An arginine projects from a helix of the target, an RNA polymerase sigma-70 domain-containing protein from Alphaproteobacteria, toward the CDR2 loop of a nanobody. Nearby, the target offers a hydrophobic patch and a loop bearing two aspartates, both facing CDR3.

Target sequence: MLMIALKNLDERERRILTQRRLVDDPLTLDELSKSFGISRERVRQVEVRAFEKLRKVVKNINYKSKNVNQ

Starting nanobody: EVQLVESGGGLVQPGGSLTLSCAASGSTSSIYSTAWYRQAPGKKRELVAEIESGGSKIYMDSVKGRFTISRDNAKNSVYLQMNSLRAEDTAVYYCAAPVIIGAFRLKRHWGQGTLVTVSS

All structures and outcomes here are computed predictions, not experimental measurements. Numbering runs sequentially along each chain rather than following an antibody scheme.

That arginine is Arg15, which starts out in a salt bridge with the binder's Glu50 and hydrogen-bonded to its Ser56. Each step makes one or two swaps in the binder, starting from the best design so far, and is judged against that design. Only improvements carry forward.

## Step 1: Position 32

Should tyrosine 32 to phenylalanine be considered a downgrade from the starting design?

Prediction: Yes, a downgrade. The binder's Tyr32, in CDR1, rests against target Met3, Leu6, Arg14 and Thr18. Phenylalanine lacks only the hydroxyl, which suggests that this polar tip is useful, but the variant cannot be placed reliably enough to show why. Tyrosine stays.

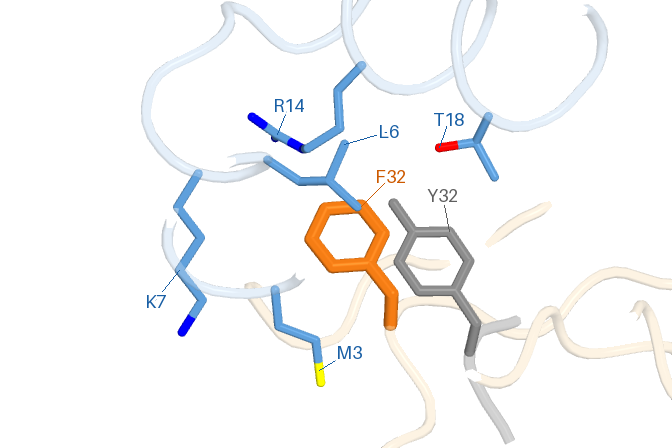
Tyrosine 32 to phenylalanine, with the old side chain gray, the new one orange, and target residues including Met3, Leu6, Arg14 and Thr18 blue. Each close-up shows one of several predicted models, with close polar atoms joined by dashes; only those that persist from model to model count as bonds in the text.

## Step 2: Positions 56 and 108

Which direction does affinity move with serine 56 to histidine and arginine 108 to leucine?

Prediction: Sharply downward. The binder's Ser56 hydrogen-bonds to target Glu11 and Arg15. Its Arg108 forms a salt bridge with target Asp25 and hydrogen-bonds to Gln19 and the Asp25 backbone. Leucine's side chain can make none of these bonds, and histidine may crowd its site. The variant has no dependable placement, and either swap could be responsible.

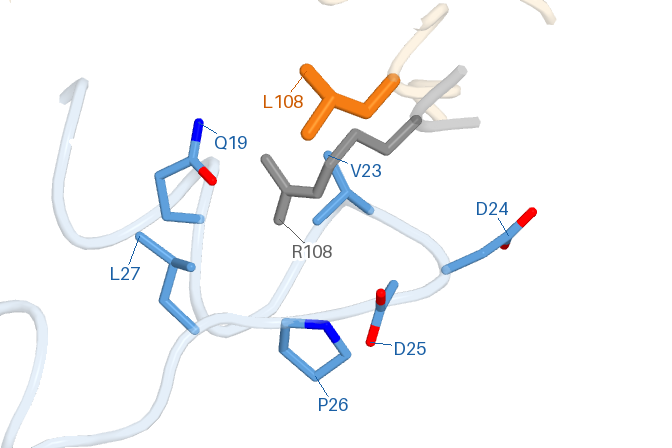
Arginine 108 to leucine, beside target Gln19, Val23, Asp24 and Asp25.

## Step 3: Positions 104 and 108

Suppose we introduce phenylalanine 104 to asparagine and arginine 108 to aspartate. What happens to binding?

Prediction: Binding decreases greatly. The binder's Phe104 covers the hydrophobic patch of target Met1, Leu2, Ala5, Leu54 and Val58. Polar asparagine probably suits that patch poorly, while the new aspartate would bring negative charge toward target Asp24 and Asp25. No convincing complex emerges, and the two effects cannot be separated.

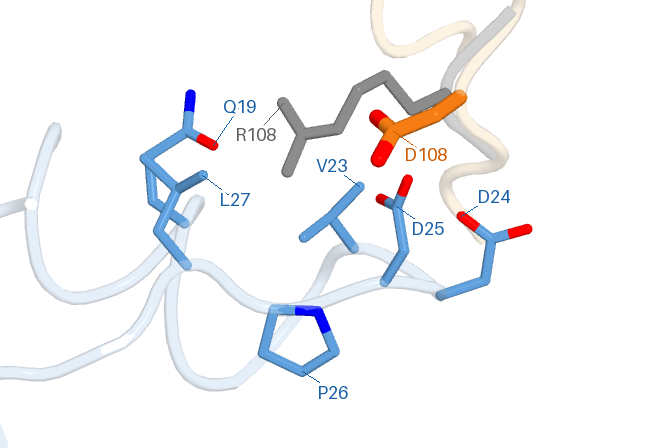
Arginine 108 to aspartate, overlaid on the earlier design's pose, near target Gln19, Asp24 and Asp25.

## Step 4: Positions 50 and 52

What happens to binding if we go with glutamate 50 to leucine and glutamate 52 to isoleucine?

Prediction: Binding gets weaker. The binder's Glu50 pairs with target Arg15 and hydrogen-bonds to Gln19, while its Glu52 pairs with target Arg14. Hydrophobic replacements would deprive both arginines of these acidic partners. That is a plausible cause, though the variant's position on the target is uncertain. Both glutamates stay.

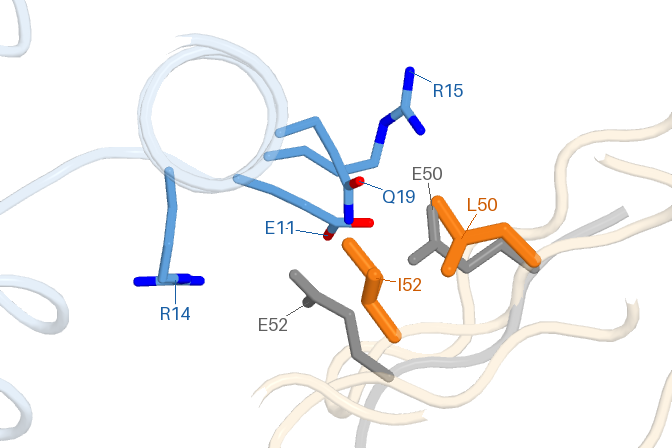
Glutamate 50 to leucine and glutamate 52 to isoleucine, with target Glu11, Arg14, Arg15 and Gln19.

## Step 5: Position 56

Is serine 56 to threonine a downgrade from the best design so far?

Prediction: No, essentially a lateral move. Serine's hydrogen bonds to target Glu11 and Arg15 give way to simple packing against Glu11. Target Arg15 also trades its packing with the binder's Glu52 for contact with the binder's Leu47. Those hydrogen bonds appear dispensable, but with nothing gained, serine stays.

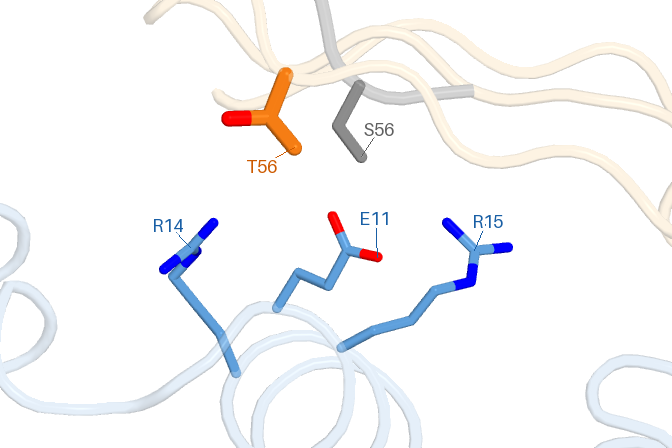
Serine 56 to threonine, near target Glu11, Arg14 and Arg15.

## Step 6: Positions 103 and 104

Which way does affinity move with alanine 103 to proline and phenylalanine 104 to leucine?

Prediction: Upward. The binder's Ala103 only grazes target Met1 and Leu2, whereas proline settles against Met1. The binder's new Leu104 keeps target Leu2 and Leu54 but covers less of the patch than phenylalanine. Proline may stiffen CDR3, and leucine may fit more comfortably, though this step cannot divide the credit. Both swaps carry forward.

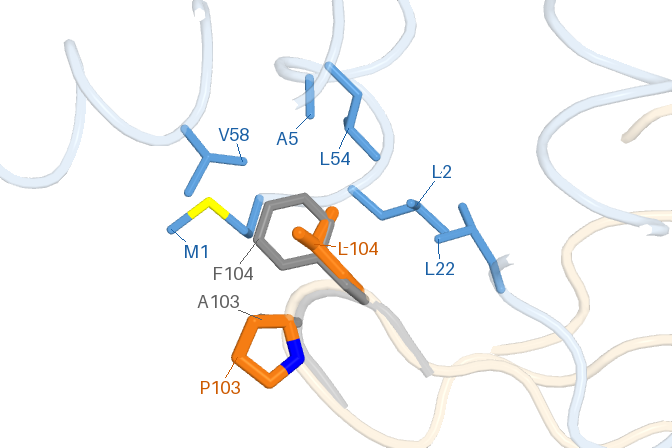
Alanine 103 to proline and phenylalanine 104 to leucine, with target Met1, Leu2, Ala5 and Leu54.

## Step 7: Positions 32 and 106

Say we introduce tyrosine 32 to histidine and leucine 106 to tyrosine. How does binding respond?

Prediction: Binding decreases steeply. The binder's Leu106 lies against target Thr18, Leu22 and Val23, and its backbone pairs with those of target Leu22 and Asp24. Both swaps add polarity against a largely hydrophobic surface, which may be the trouble. The new contacts are too uncertain to read, and neither swap is kept.

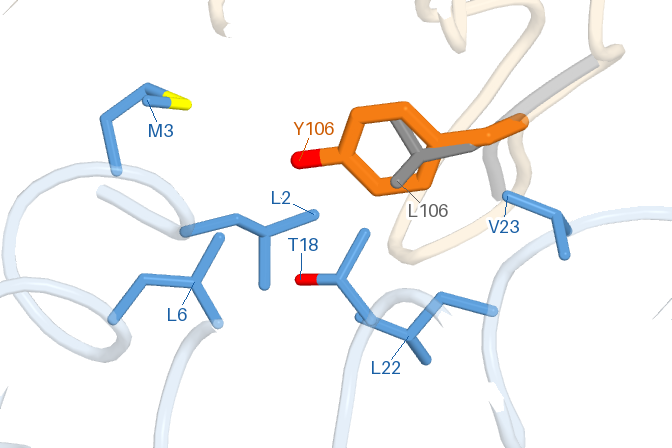
Leucine 106 to tyrosine, among target Met3, Leu6, Thr18, Leu22 and Val23.

## Step 8: Position 98

What happens to binding with proline 98 to leucine?

Prediction: It improves. Proline skims target Gln19, and leucine only brushes Thr18, Gln19 and Val23. Elsewhere, binder Lys44 gains a salt bridge to target Asp30, the backbone of binder Leu47 hydrogen-bonds to target Ser35, and binder Ile58 meets target Glu11. Meanwhile, CDR3 gives up contacts with target Asp24. Replacing the rigid proline may let the whole nanobody settle differently. Leucine carries forward.

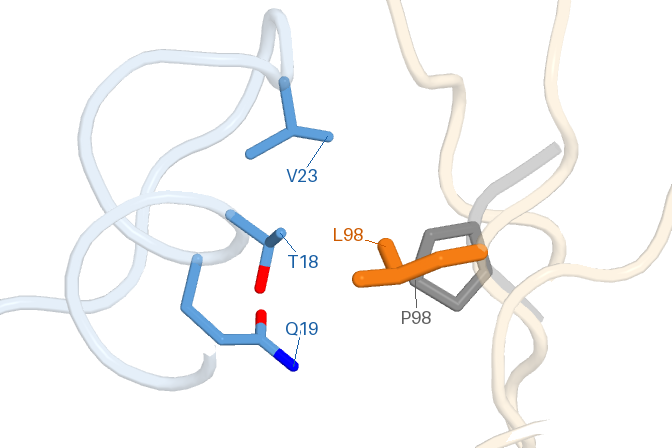
Proline 98 to leucine, near target Thr18, Gln19 and Val23.

## Step 9: Position 104

Should we count leucine 104 to phenylalanine as a downgrade?

Prediction: Yes, a downgrade. Leucine now touches target Met1, Leu2 and Leu54, and the restored ring adds Ala5 and Val58. Wider coverage fares worse, so the contacts alone do not explain the result. This single swap does show that leucine, which stays, is preferred here in its own right.

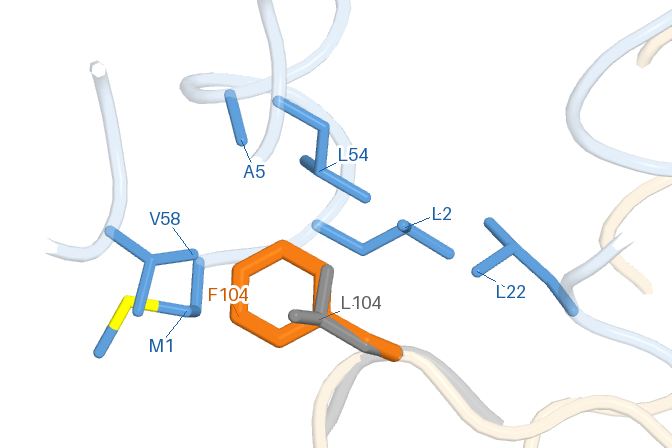
Leucine 104 to phenylalanine, against target Met1, Leu2, Ala5, Leu54 and Val58.

## Step 10: Position 58

Where does affinity go with isoleucine 58 to tyrosine?

Prediction: Nowhere much; it stays about level. The binder's Ile58 leans on target Glu11, Arg15 and Phe36. Tyrosine keeps the latter two, loses Glu11 and hydrogen-bonds to the backbone of target Ser35. The gain and loss may cancel, and the swap is set aside.

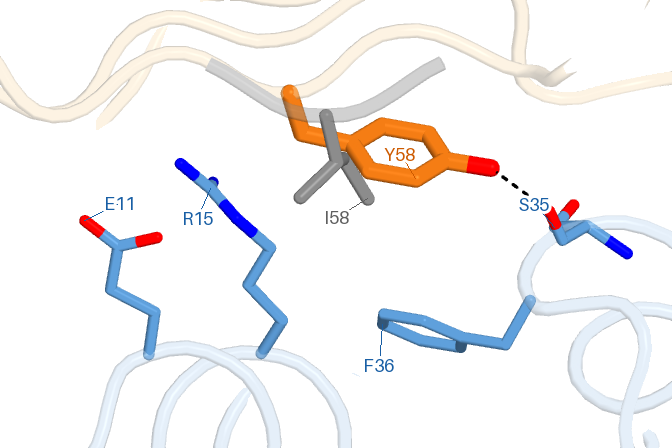
Isoleucine 58 to tyrosine, with target Glu11, Arg15, Ser35 and Phe36.

## Step 11: Positions 98 and 104

Suppose we introduce leucine 98 to proline and leucine 104 to phenylalanine. What happens to binding?

Prediction: Binding decreases greatly. Phenylalanine again spreads across the hydrophobic patch, while proline hardly reaches target Gln19 and Val23. CDR3 recovers its contacts with target Asp24, and binder Leu47 loses its bond to target Ser35. The drop agrees with steps 8 and 9, which each favor one of these leucines. Both stay.

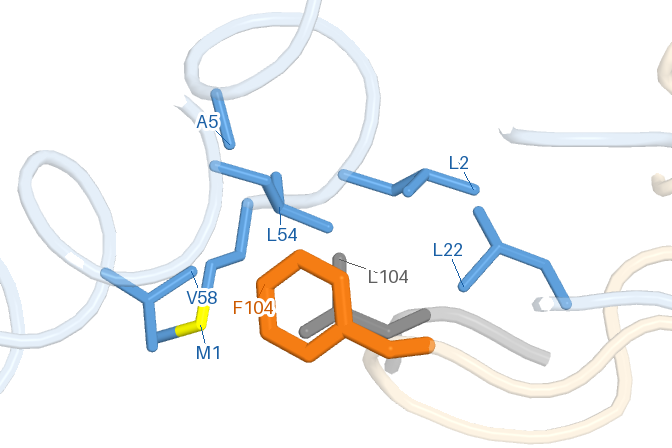
Leucine 104 to phenylalanine, beside target Met1, Leu2, Ala5, Leu54 and Val58.

## Step 12: Positions 52 and 100

What happens to binding if we go with glutamate 52 to tyrosine and isoleucine 100 to phenylalanine?

Prediction: Binding gets much weaker. Here the binder's Glu52 forms salt bridges with target Arg14 and Arg15, whereas tyrosine merely rests against Arg15. Either side chain at binder position 100 touches target Leu2. Among other shifts, binder Leu47 loses its bond to target Ser35. The missing charge is a likely cause, but the added ring at 100 could contribute.

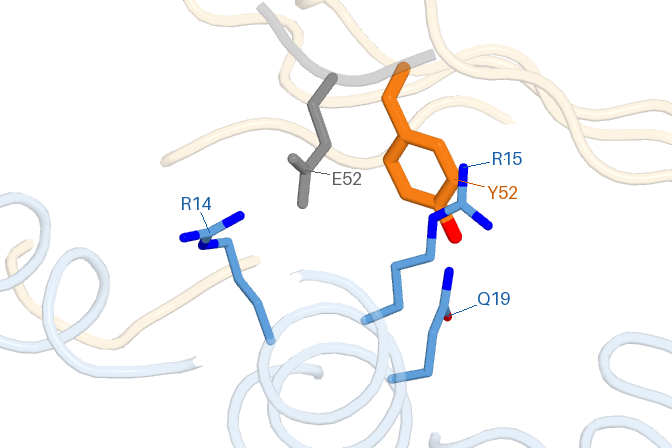
Glutamate 52 to tyrosine, near target Arg14, Arg15 and Gln19.

## Step 13: Position 58

Is isoleucine 58 to glutamine a downgrade from the best design so far?

Prediction: No, an upgrade. Glutamine keeps the packing with target Arg15 and Phe36 and drops Glu11, while binder Leu98 now sits against target Thr18. A polar amide may suit these charged surroundings better than isoleucine, although no new hydrogen bond appears to account for the gain. Glutamine carries forward.

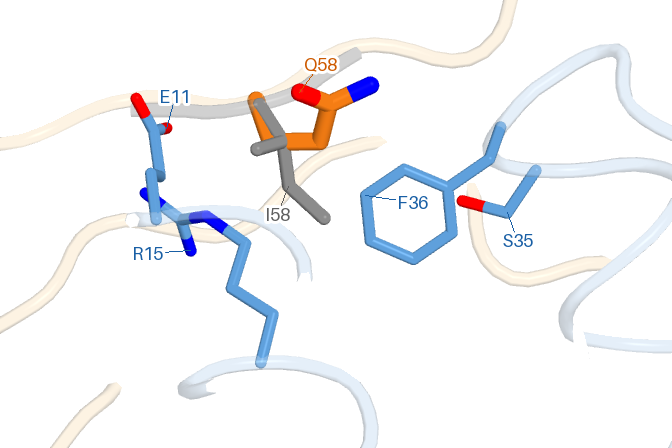
Isoleucine 58 to glutamine, with target Glu11, Arg15, Ser35 and Phe36.

## Step 14: Position 52

Which direction does affinity move with glutamate 52 to aspartate?

Prediction: It stays roughly put. Glutamate lies along target Arg14 and Arg15 and now forms a salt bridge with Arg14. The shorter aspartate pairs with Arg15 instead. Together with steps 4 and 12, this suggests that the negative charge matters more than which arginine receives it. Glutamate stays.

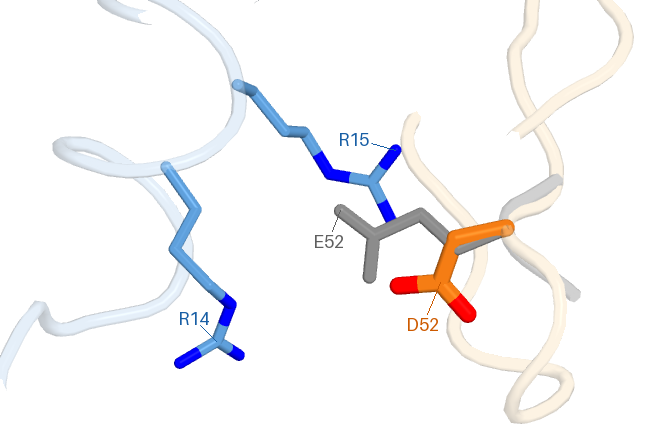
Glutamate 52 to aspartate, beside target Arg14 and Arg15.

## Step 15: Positions 58 and 108

Say we introduce glutamine 58 to leucine and arginine 108 to leucine. How does binding respond?

Prediction: Binding decreases sharply. The swaps put a hydrophobic side chain back beside target Arg15 and remove the arginine that bonds to target Gln19 and Asp25 and lies against Leu27. As in steps 2 and 3, no trustworthy arrangement emerges. Losing the binder's Arg108 is the common thread, though it is never swapped alone.

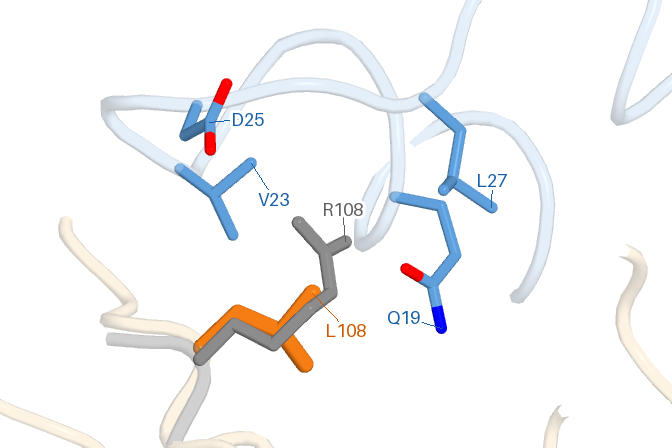
Arginine 108 to leucine, near target Gln19, Val23, Asp25 and Leu27.

## Step 16: Position 58

What happens to binding with glutamine 58 to serine?

Prediction: Nothing really; it is roughly unchanged. Serine still touches target Arg15 but no longer reaches Phe36. That contact seems to add little, and polarity may count for more than size here. Glutamine stays.

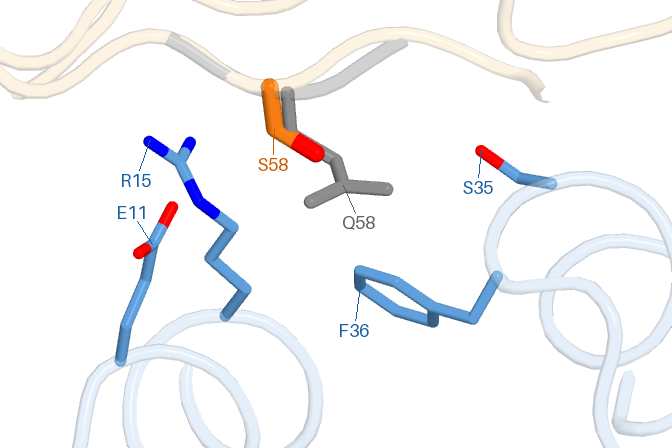
Glutamine 58 to serine, with target Glu11, Arg15, Ser35 and Phe36.

## Step 17: Position 57

Should lysine 57 to isoleucine be considered a downgrade?

Prediction: No, essentially a lateral move. Both side chains make only glancing contact with target Glu11 and Arg15, which probably explains why removing a charge matters so little. Lysine stays.

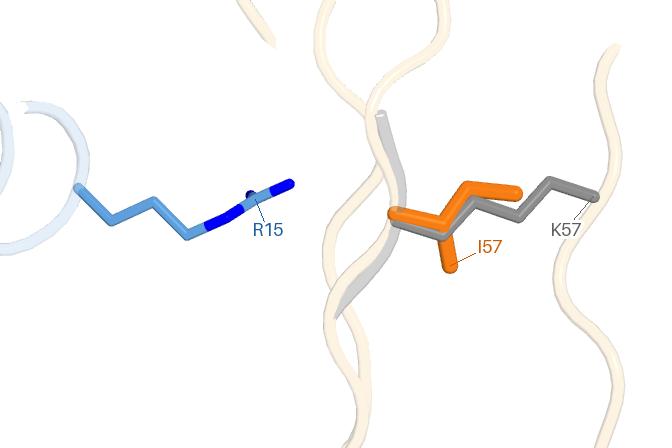
Lysine 57 to isoleucine, near target Arg15.

## Step 18: Position 106

Which way does affinity move with leucine 106 to phenylalanine?

Prediction: Neither way; it holds about steady. Phenylalanine keeps leucine's contacts with target Thr18 and Leu22, reaches Met3, Leu6 and Val23, and adds a backbone hydrogen bond to Asp24. However, binder Tyr32 loses its packing with target Leu2 and Thr18, and binder Leu98 shifts from target Thr18 to Val23. The ring may gain surface at its neighbors' expense. Leucine stays.

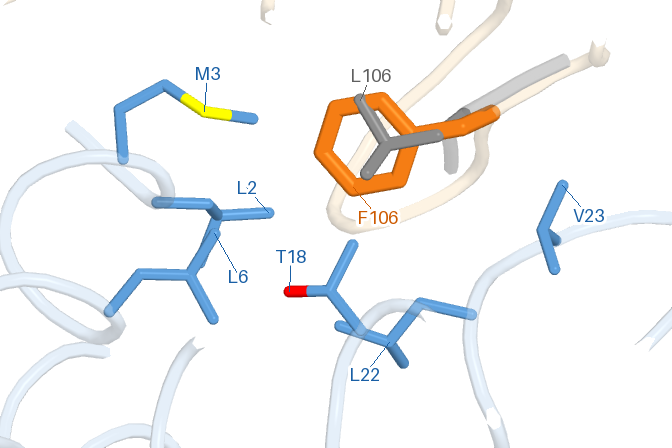
Leucine 106 to phenylalanine, among target Met3, Leu6, Thr18, Leu22 and Val23.

## What this target wants

The best design overall comes from step 13 and combines isoleucine 58 to glutamine, proline 98 to leucine, alanine 103 to proline and phenylalanine 104 to leucine. It is predicted to be far better than the start, with a confidently modelled interface.

Final nanobody: EVQLVESGGGLVQPGGSLTLSCAASGSTSSIYSTAWYRQAPGKKRELVAEIESGGSKQYMDSVKGRFTISRDNAKNSVYLQMNSLRAEDTAVYYCAALVIIGPLRLKRHWGQGTLVTVSS

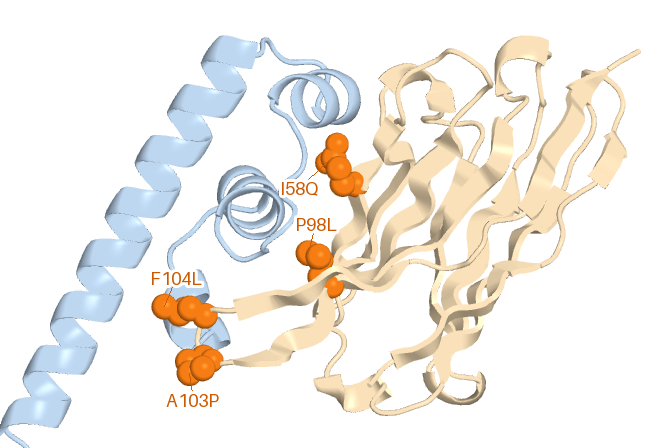
The whole final complex, with the target pale blue, the binder pale orange and the side chains that differ from the start as orange spheres.

The predictions favor complementary charge in two places. Acidic side chains at binder positions 50 and 52 meet target Arg14 and Arg15, with either glutamate or aspartate serving at 52. The binder's Arg108 meets target Asp25 and Gln19. Every variant removing these charges fares worse, although that evidence comes from paired swaps.

On the hydrophobic surface, the predictions favor tyrosine over phenylalanine at binder position 32, leucine over phenylalanine at 104, and leucine or phenylalanine at 106. They also prefer leucine to proline at 98, and a polar glutamine or serine at 58. The binder's Pro103 is compatible, but its own contribution is not isolated.

Avoid stripping the paired charges, and be wary of adding polarity at binder positions 104 and 106. Nor should a swap be chosen for extra contacts alone: aromatic rings at those two positions touch more of the target without improving predicted binding.